Mutations in a minibinder against a Vibrio DNA-binding response regulator

The starting design is a 63-residue minibinder with two helices, modelled against a DNA-binding response regulator from Vibrio, possibly a single domain of that protein. All structures and outcomes here come from computational prediction, and none is measured experimentally.

Target sequence: MGLDNSSANILLVEDDHDLAQLVEMHLKFQGQNVHTTPSFQAASELVDEKEFDLLVLDRGLPDGDGLDICYQLRKQNNWTPVLMLTARDGEMDKVEGLEAGVDDYITKPFSVLEFQARVRNILRRASQACPSKETISTPNSLSFGELTIDLSCIRYR

Starting binder sequence: SREELRRELEEGIRFLDRIIRRYARAAADSDDPRSIAEVLQKIEFARELIAEMRAVLAELARN

Predicted complex (target, then binder):
């Protein structure tokens, strides 16, 4: 895998707890460092406090529209890559994403392979730019419901 | 160690299989196409994770 040599710091913003857990487990199994939050406000605070290599944002958050996070970042001249998750598939939704400066988007429901490819492409291109060298330590655990997989010493909960 | 990793991956696969069966029952009990599609997406993610874990197990067995 093209990104195995360095871990990226990914912020996942998704209010569907089970989907968020499965996506997080998948990304962590691929060697990425993932922070997950279900809310617009928490995501806004995290992007102010930490640097990320990719934002994976759901549009339909309970307290806001994930697209607005992208608008605010671009207004601040922050070009952190954004992959948008959306149930919206209309031509105008695609135009909104392009105008907001979204790097890519994917329509729910989406295949794991399509998701992998889009994340891999975005991270590869971002690592070729002048990226931040500051990274958050890679967590050695995966969790989904009662299951926790510690990649250094895997355990079931 | 390799043996510890193998055991944990096998346990993880069994756990994900049980979750998949639970989601499959939830999909069968639902009349809402949107809810069914969301559950099927979760099943696909779990199945792909199992496939990744099995690929690692296969590599451990070859060495």
């Amino acid at each position: 895998m093209g990104l195995d040599n360095s871990s990226a710091n990914i912020l996942l913003v998704e209010d569907d707890h089970d989907l968020a857990q499965l996506v997080e487990m998948h990304l962590k199994f691929q060697g990425q460092n993932v922070h997950t939050t279900p809310s617009f406000q928490a995501a806004s605070e995290l992007v102010d406090e930490k640097e990320f290599d990719l934002l994976v944002l759901d549009r339909g958050l309970p307290d806001g529209d994930g697209l607005d996070i992208c608008y605010q970042l671009r207004k601040q001249n922050n070009w952190t890559p954004v992959l948008m998750l959306t149930a919206r598939d209309g031509e105008m939704d695609k135009v909104e994403g392009l105008e907001a400066g979204v790097d890519d988007y994917i329509t729910k429901p989406f295949s794991v392979l399509e998701f992998q490819a889009r994340v891999r492409n975005i991270l590869r291109r971002a690592s070729q730019a002048c990226p931040s060298k500051e990274t958050i330590s890679t967590p050695n655990s995966l969790s989904f419901g009662e299951l926790t997989i510690d990649l250094s010493c895997i355990r079931y909960r | 160690s390799r043996e510890e990793l193998r055991r944990e991956l096998e346990e993880g696969i069994r756990f994900l299989d049980r979750i998949i069966r639970r989601y499959a029952r939830a999909a069968a009990d639902s009349d809402d196409p949107r809810s069914i599609a969301e559950v099927l997406q979760k099943i696909e993610f779990a199945r792909e994770l199992i496939a990744e874990m099995r690929a690692v197990l296969a590599e451990l067995a070859r060495n």

The binder's second helix lies along a target helix running through Leu19, Leu22, Met25, His26 and Phe29, and also reaches the target segment from Pro109 to Val112. Its first helix contacts target Asp18, Met25, Phe144 and Leu147. The surface is largely hydrophobic, with an acidic edge where binder Lys42 forms a salt bridge with target Asp16. Each design mutates the best binder so far, called the template, and is compared with it.

Design 1. The mutation p.Ala46Gly alters a second-helix residue that only grazes target Leu22. Predicted binding is reduced, and the template stays. The variant cannot be placed reliably. Glycine's flexibility may loosen the helix in this template, since so faint a contact hardly explains the loss.

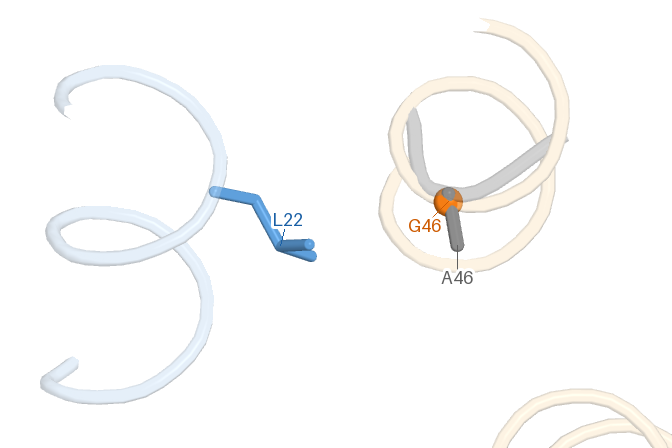
Close-up of p.Ala46Gly near target Leu22, with the old side chain gray, the new one orange and target residues blue. Here and below, any dashes link polar atoms that lie close in one sampled model; only those that persist from model to model count as bonds in the text.

Design 2. Here p.Leu5Tyr accompanies p.Phe45Gln. Binder Leu5 brushes target Ile154, while Phe45 sits among target Leu19, Leu22, Val23, Phe110, Val112 and Phe115. The pair is predicted to be strongly deleterious and is dropped. No dependable pose emerges. A polar amide in that hydrophobic pocket is the likelier cause, although neither mutation is isolated.

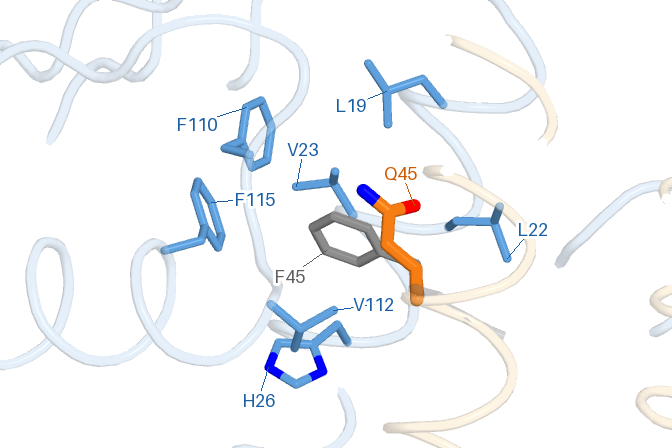
The p.Phe45Gln variant laid onto the template's pose, among target Leu22, Val23, Phe110 and Val112.

Design 3. This design combines p.Glu4Phe, at a position without steady target contact, and p.Glu44Lys, where the glutamate rests against target Ser111. It falls far behind in the prediction, so neither is kept. Its placement is uncertain. An exposed aromatic ring or the charge reversal could be responsible, but the contacts do not say which.

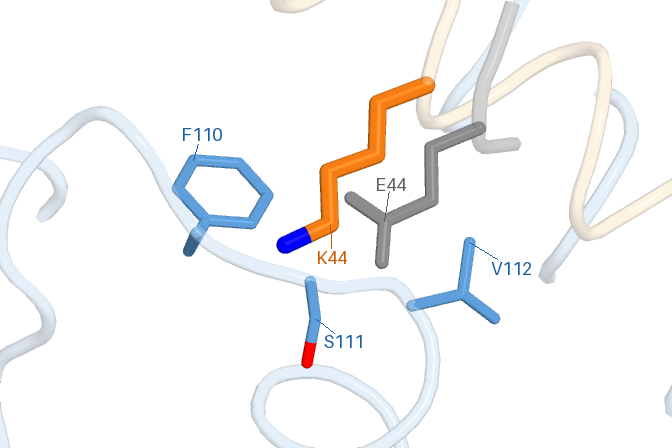
Close-up of p.Glu44Lys with target Phe110, Ser111 and Val112.

Design 4. The mutation p.Gln41Met replaces a second-helix glutamine that touches target Leu19 and Pro109 and hydrogen-bonds to the Phe110 backbone. The design outperforms the template in silico and replaces it. Met41 gives up the hydrogen bond but packs against target Leu19, Pro109 and Phe110, and binder Phe45 gains target His26. A flexible, nonpolar side chain probably suits these hydrophobic neighbors better than an amide.

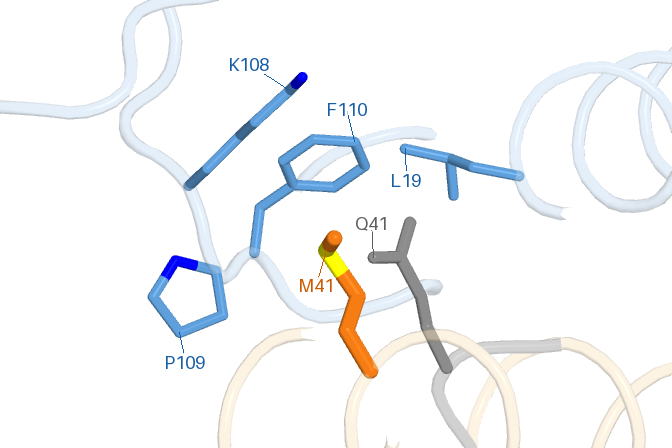
Close-up of p.Gln41Met with target Leu19, Lys108, Pro109 and Phe110.

Design 5. In the first helix, p.Phe15Val removes a ring that now skims target Gln21 and Met25. The variant comes out behind in the prediction and is set aside. Val15 meets target Phe144 instead, and binder Glu52 gains a hydrogen bond to target Gln30. Binder Arg22, however, loses its salt bridge with target Asp18, so an altered seating of the helix may be the cost.

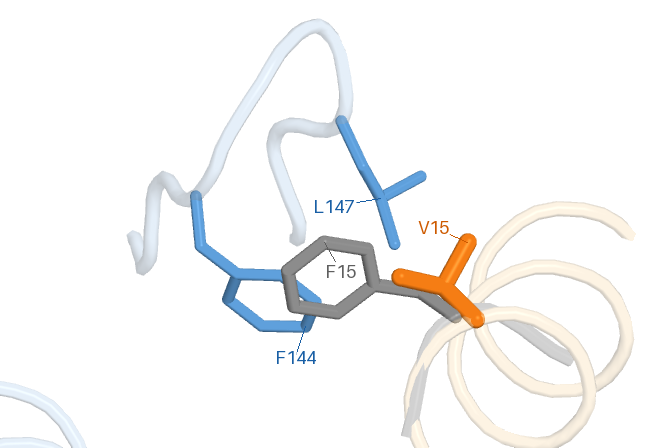
Close-up of p.Phe15Val with target Phe144 and Leu147, the old binder laid onto the new pose.

Design 6. Tryptophans enter through p.Leu9Trp and p.Ala46Trp. Binder Leu9 lies against target Phe144, and Ala46 is just within reach of target Leu22. Together they are predicted to destabilize the complex severely, leaving the template unchanged. The model settles on no trustworthy arrangement. Either bulky ring might crowd the interface or the space between the binder's helices.

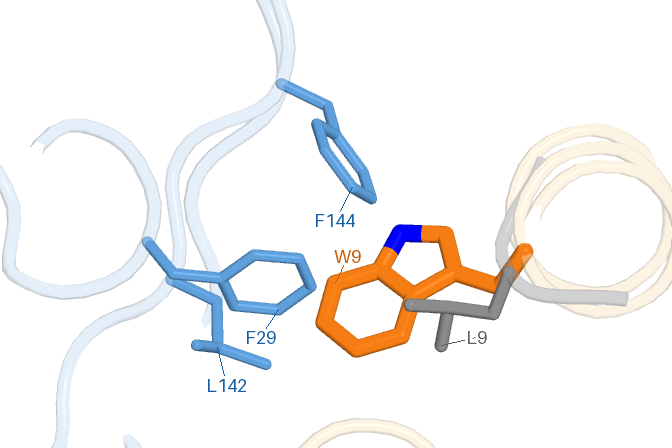
The p.Leu9Trp variant laid onto the template's pose, near target Phe29, Leu142 and Phe144.

Design 7. The mutations p.Phe15Thr and p.Leu16Ser shrink adjacent first-helix residues, which lightly touch target Gln21 and Met25, and Leu22 and Met25, respectively. Predicted binding is improved, and both are carried forward. Thr15 packs against target Met25, while Ser16 remains marginal. The pose shifts, bringing binder Ile19 onto target Asp18, Gln21 and Leu22 at the expense of some second-helix contacts. The pair may let the first helix settle closer, though shrinking position 15 to valine alone did not help.

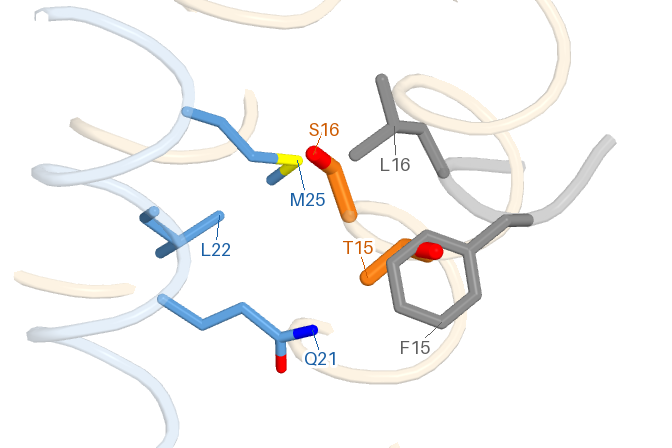
Close-up of p.Phe15Thr and p.Leu16Ser with target Gln21, Leu22 and Met25.

Design 8. Both p.Phe45Ile and p.Leu49Arg fall in the second helix. Binder Phe45 contacts target Leu22, Val23, Phe110 and Val112, and Leu49 contacts target Leu22, Met25 and His26. The design underperforms badly in silico and is discarded. No reliable binding mode is found. Isoleucine may underfill the pocket, and arginine would bring charge into a largely nonpolar patch.

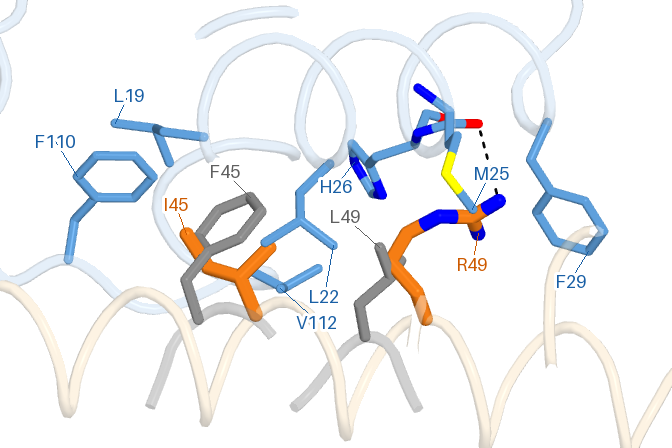
Close-up of p.Phe45Ile and p.Leu49Arg with target Leu22, Met25, His26, Phe110 and Val112.

Design 9. The first helix receives p.Leu5Tyr and p.Gly12Trp. Binder Leu5 now has no consistent target contact, and Gly12 only approaches target Met25. The pair is predicted to be beneficial and joins the template. Trp12 spreads over target Met25, Lys28 and Phe29, while Tyr5 grazes Phe29. A few second-helix contacts are exchanged. The indole plausibly covers surface that glycine left bare, although its contribution is not separated from the tyrosine's.

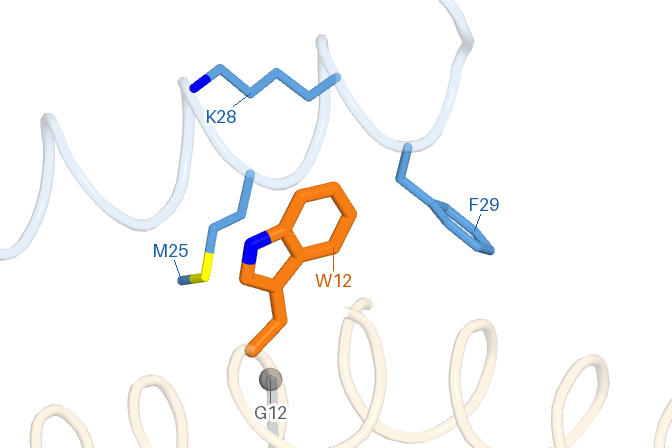
Close-up of p.Gly12Trp with target Met25, Lys28 and Phe29.

Design 10. Here p.Glu10Gln, away from the interface, is paired with p.Ala46Gly, where the alanine now rests on target Leu22. Predicted binding is essentially unchanged, and the template is retained. Gln10 stays clear of the target, Gly46 keeps a faint contact with target Leu22, and binder Lys42 gains target Leu19. The glycine's earlier cost evidently depends on context, perhaps because this template has more support elsewhere.

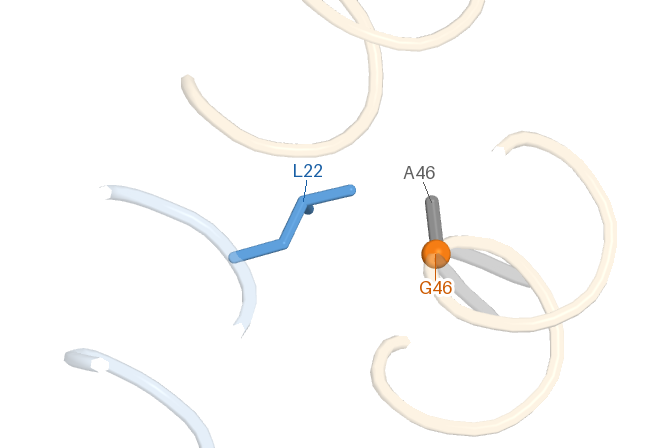
Close-up of p.Ala46Gly beside target Leu22.

Design 11. The mutations p.Glu38Ser and p.Glu52Ala remove second-helix glutamates that lie against target Pro109 and Phe29, respectively. The combination is predicted to be neutral and is not adopted. Both smaller residues keep those contacts, suggesting that neither carboxylate is essential.

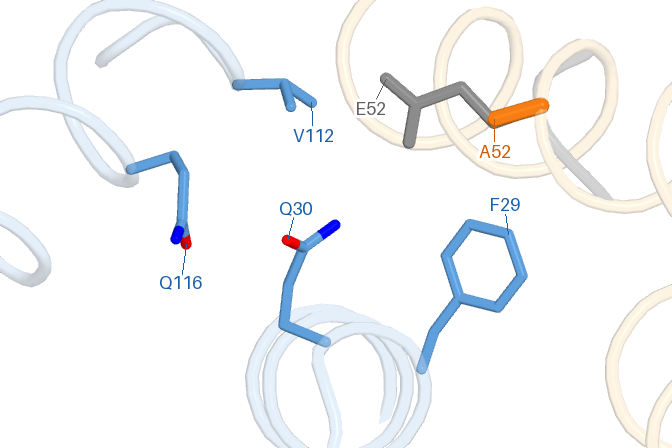
Close-up of p.Glu52Ala with target Phe29, Gln30, Val112 and Gln116.

Design 12. This design joins p.Leu9Val to p.Phe45Glu. Binder Leu9 now touches target Phe29, and Phe45 is surrounded by target Leu22, Val23, His26, Phe110, Ser111 and Val112. Predicted binding is sharply reduced, and both mutations are dropped. The pose becomes indeterminate. Burying a carboxylate in this pocket is probably costly, though the shorter valine may also contribute.

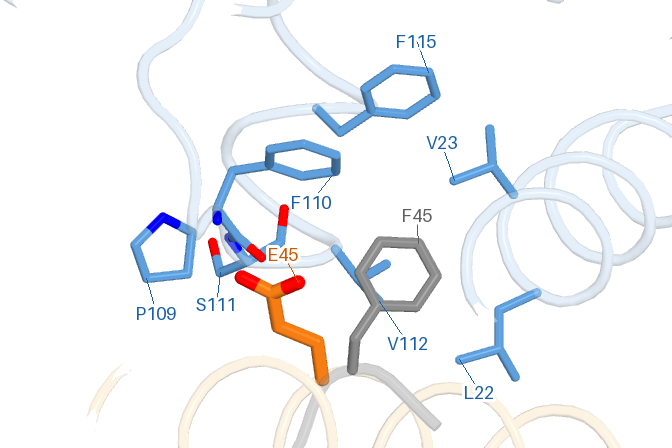
The p.Phe45Glu variant laid onto the template's pose, among target Leu22, Val23, Phe110 and Val112.

Design 13. The mutation p.Ile19Leu moves a methyl branch in a first-helix residue that contacts target Asp18, Gln21 and Leu22. It is predicted to be highly deleterious, so the isoleucine stays. The new leucine retains only target Leu22, and binder Tyr23 loses its hydrogen bond to the backbone of target Leu19. Gains by binder Met41 and Lys42 do not compensate. Since the two isomers are similarly hydrophobic, shape is the likely issue.

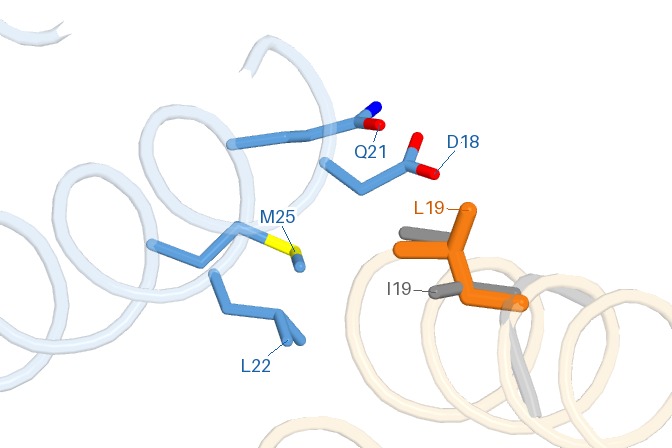
Close-up of p.Ile19Leu with target Asp18, Gln21, Leu22 and Met25, the old binder laid onto the new pose.

Design 14. Tyrosines are introduced by p.Glu38Tyr and p.Leu49Tyr. Binder Glu38 touches target Pro109, and Leu49 lies on target Met25 and His26. The design comes out far behind in the prediction and is not kept. Tyr38 hydrogen-bonds to target Asp16 and meets Leu19 and Lys108, while Tyr49 adds target Phe29. However, the pose shifts, binder Leu9 and Trp12 leave target Phe29, and Trp12 also loses target Lys28. The added bulk may displace more useful packing than it creates.

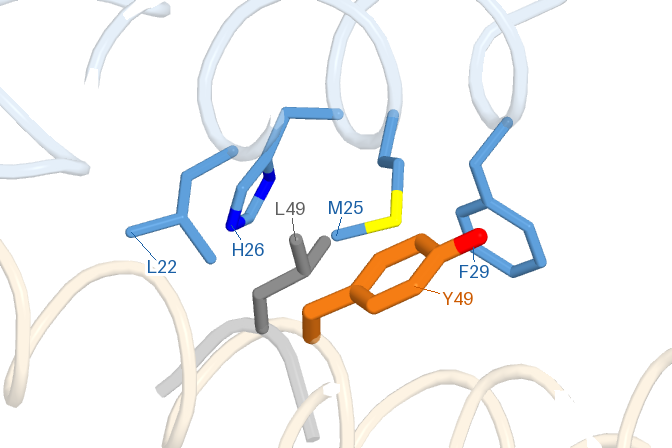
Close-up of p.Leu49Tyr with target Leu22, Met25, His26 and Phe29.

Design 15. The reversion p.Trp12Gly comes with p.Glu52Ser. Binder Trp12 covers target Met25, Lys28 and Phe29, and Glu52 also touches Phe29. The variant underperforms in silico, and the template stands. In a shifted pose, Gly12 only skims target Met25, Ser52 has no lasting contact, and binder Phe45 loses target His26. Because alanine was tolerated at position 52, the missing indole is the likelier cause, but this remains an inference.

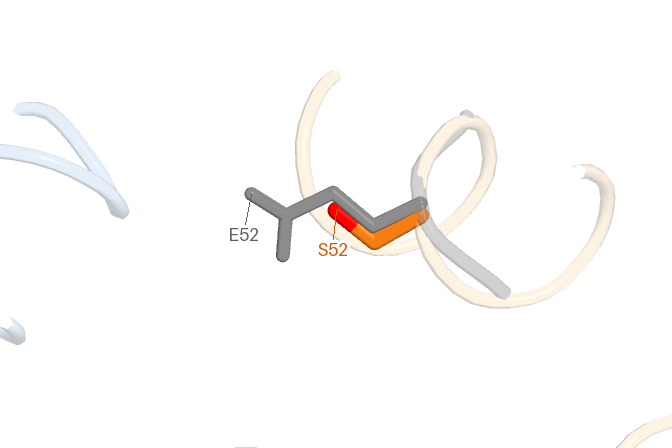
Close-up of p.Glu52Ser, the old binder laid onto the new pose, with no target residue near enough to draw.

Design 16. Here p.Glu38Ser is combined with p.Leu49Tyr, again changing the residues that touch target Pro109, and Met25 and His26, respectively. The pair is predicted to destabilize the complex greatly and is discarded. Ser38 drifts out of contact. Tyr49 meets target Leu22, His26 and Val112, while binder Phe45 loses target His26. Ser38 was tolerated in design 11, which points to the tyrosine, perhaps too large to fit alongside binder Phe45.

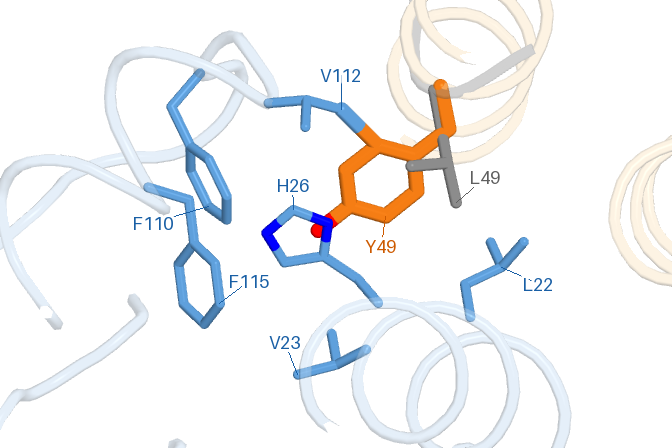
Close-up of p.Leu49Tyr with target Leu22, His26, Phe110 and Val112, the old binder laid onto the new pose.

Design 17. The mutations p.Tyr23Gln and p.Met53Phe affect different helices. Binder Tyr23 lies against target Asp18 and hydrogen-bonds to target Asp16 and the Leu19 backbone, while Met53 touches target Phe29. The design comes out ahead in the prediction and becomes the template. Gln23 hydrogen-bonds to target Asp18, and Phe53 keeps the Phe29 contact. Binder Arg2 and Arg22 gain packing with target Leu147 and Asp18, respectively, although some contacts lapse and binder Glu38 nears the like-charged target Asp16. A compact donor at the acidic edge, ring-to-ring packing, or both could explain the gain.

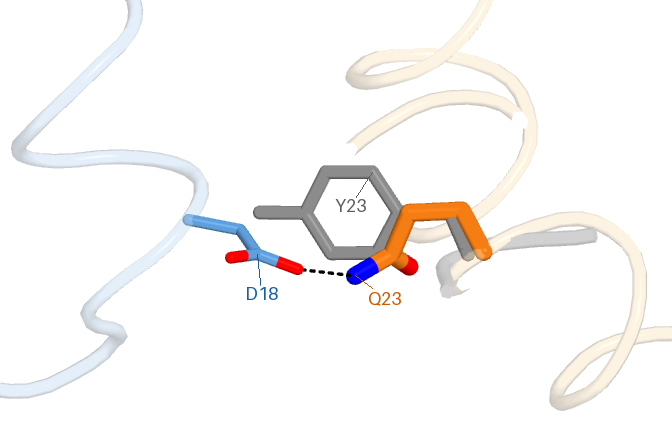
Close-up of p.Tyr23Gln with target Asp18, the old binder laid onto the new pose.

Design 18. This design pairs p.Ile19His with p.Ala55Gly. Binder Ile19 contacts target Asp18 and Leu22, and Ala55 rests on target Ile154. Predicted binding is greatly reduced, and neither is carried forward. His19 hydrogen-bonds to target Asp18 and Gln21 and still touches Leu22, but Gly55 loses its contact. Binder Arg2 leaves target Leu147, and binder Tyr5 leaves target Leu142 and Phe144. A poorly fitting imidazole or a loosened second helix may outweigh the new hydrogen bonds.

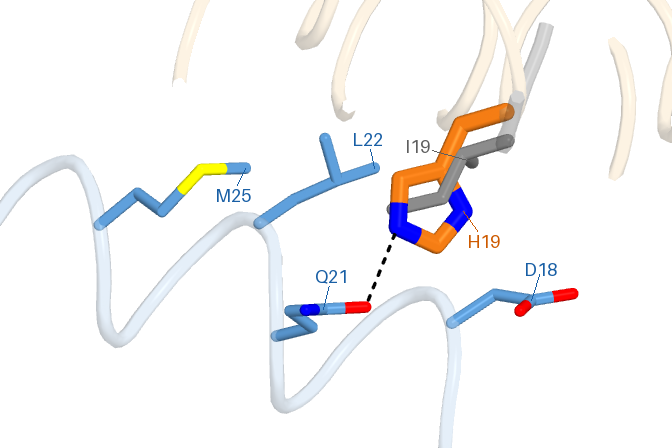
Close-up of p.Ile19His with target Asp18, Gln21, Leu22 and Met25.

Design 17 is the best overall, with a confidently modelled interface, and it far outperforms the starting design in silico. It carries p.Leu5Tyr, p.Gly12Trp, p.Phe15Thr, p.Leu16Ser, p.Tyr23Gln, p.Gln41Met and p.Met53Phe.

Final binder sequence: SREEYRRELEEWIRTSDRIIRRQARAAADSDDPRSIAEVLMKIEFARELIAEFRAVLAELARN

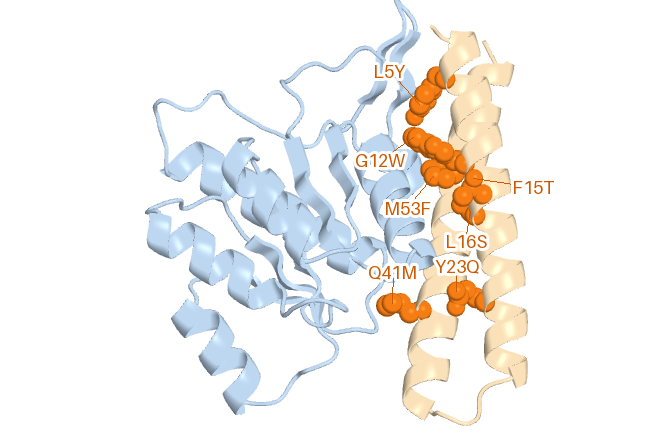
The whole final complex, with the target pale blue, the binder pale orange and side chains that differ from the start as orange spheres.

Against this target, the predictions favor well-fitted hydrophobic side chains along the second helix: methionine at binder position 41 by target Leu19 and Pro109, phenylalanine at 45 between target Leu22, Phe110 and Val112, and leucine at 49 over target Met25 and His26. On the first helix they favor isoleucine at 19 and, with the evidence coming from paired mutations, small polar residues at 15 and 16 and tryptophan at 12. Target Phe29 is covered by binder Leu9, Trp12 and Phe53, among others, while binder Tyr5 reaches target Leu142 and Phe144. The acidic edge at target Asp16 and Asp18 is met by positive charges and hydrogen-bond donors at binder positions 22, 23 and 42.

The predictions disfavor leucine at binder position 19 and, always in combination with another mutation, histidine at 19, glutamine, glutamate or isoleucine at 45, and tyrosine or arginine at 49. Positions 38 and 52 appear to tolerate some smaller residues. New hydrogen bonds or larger side chains are not expected to help when they unseat existing packing.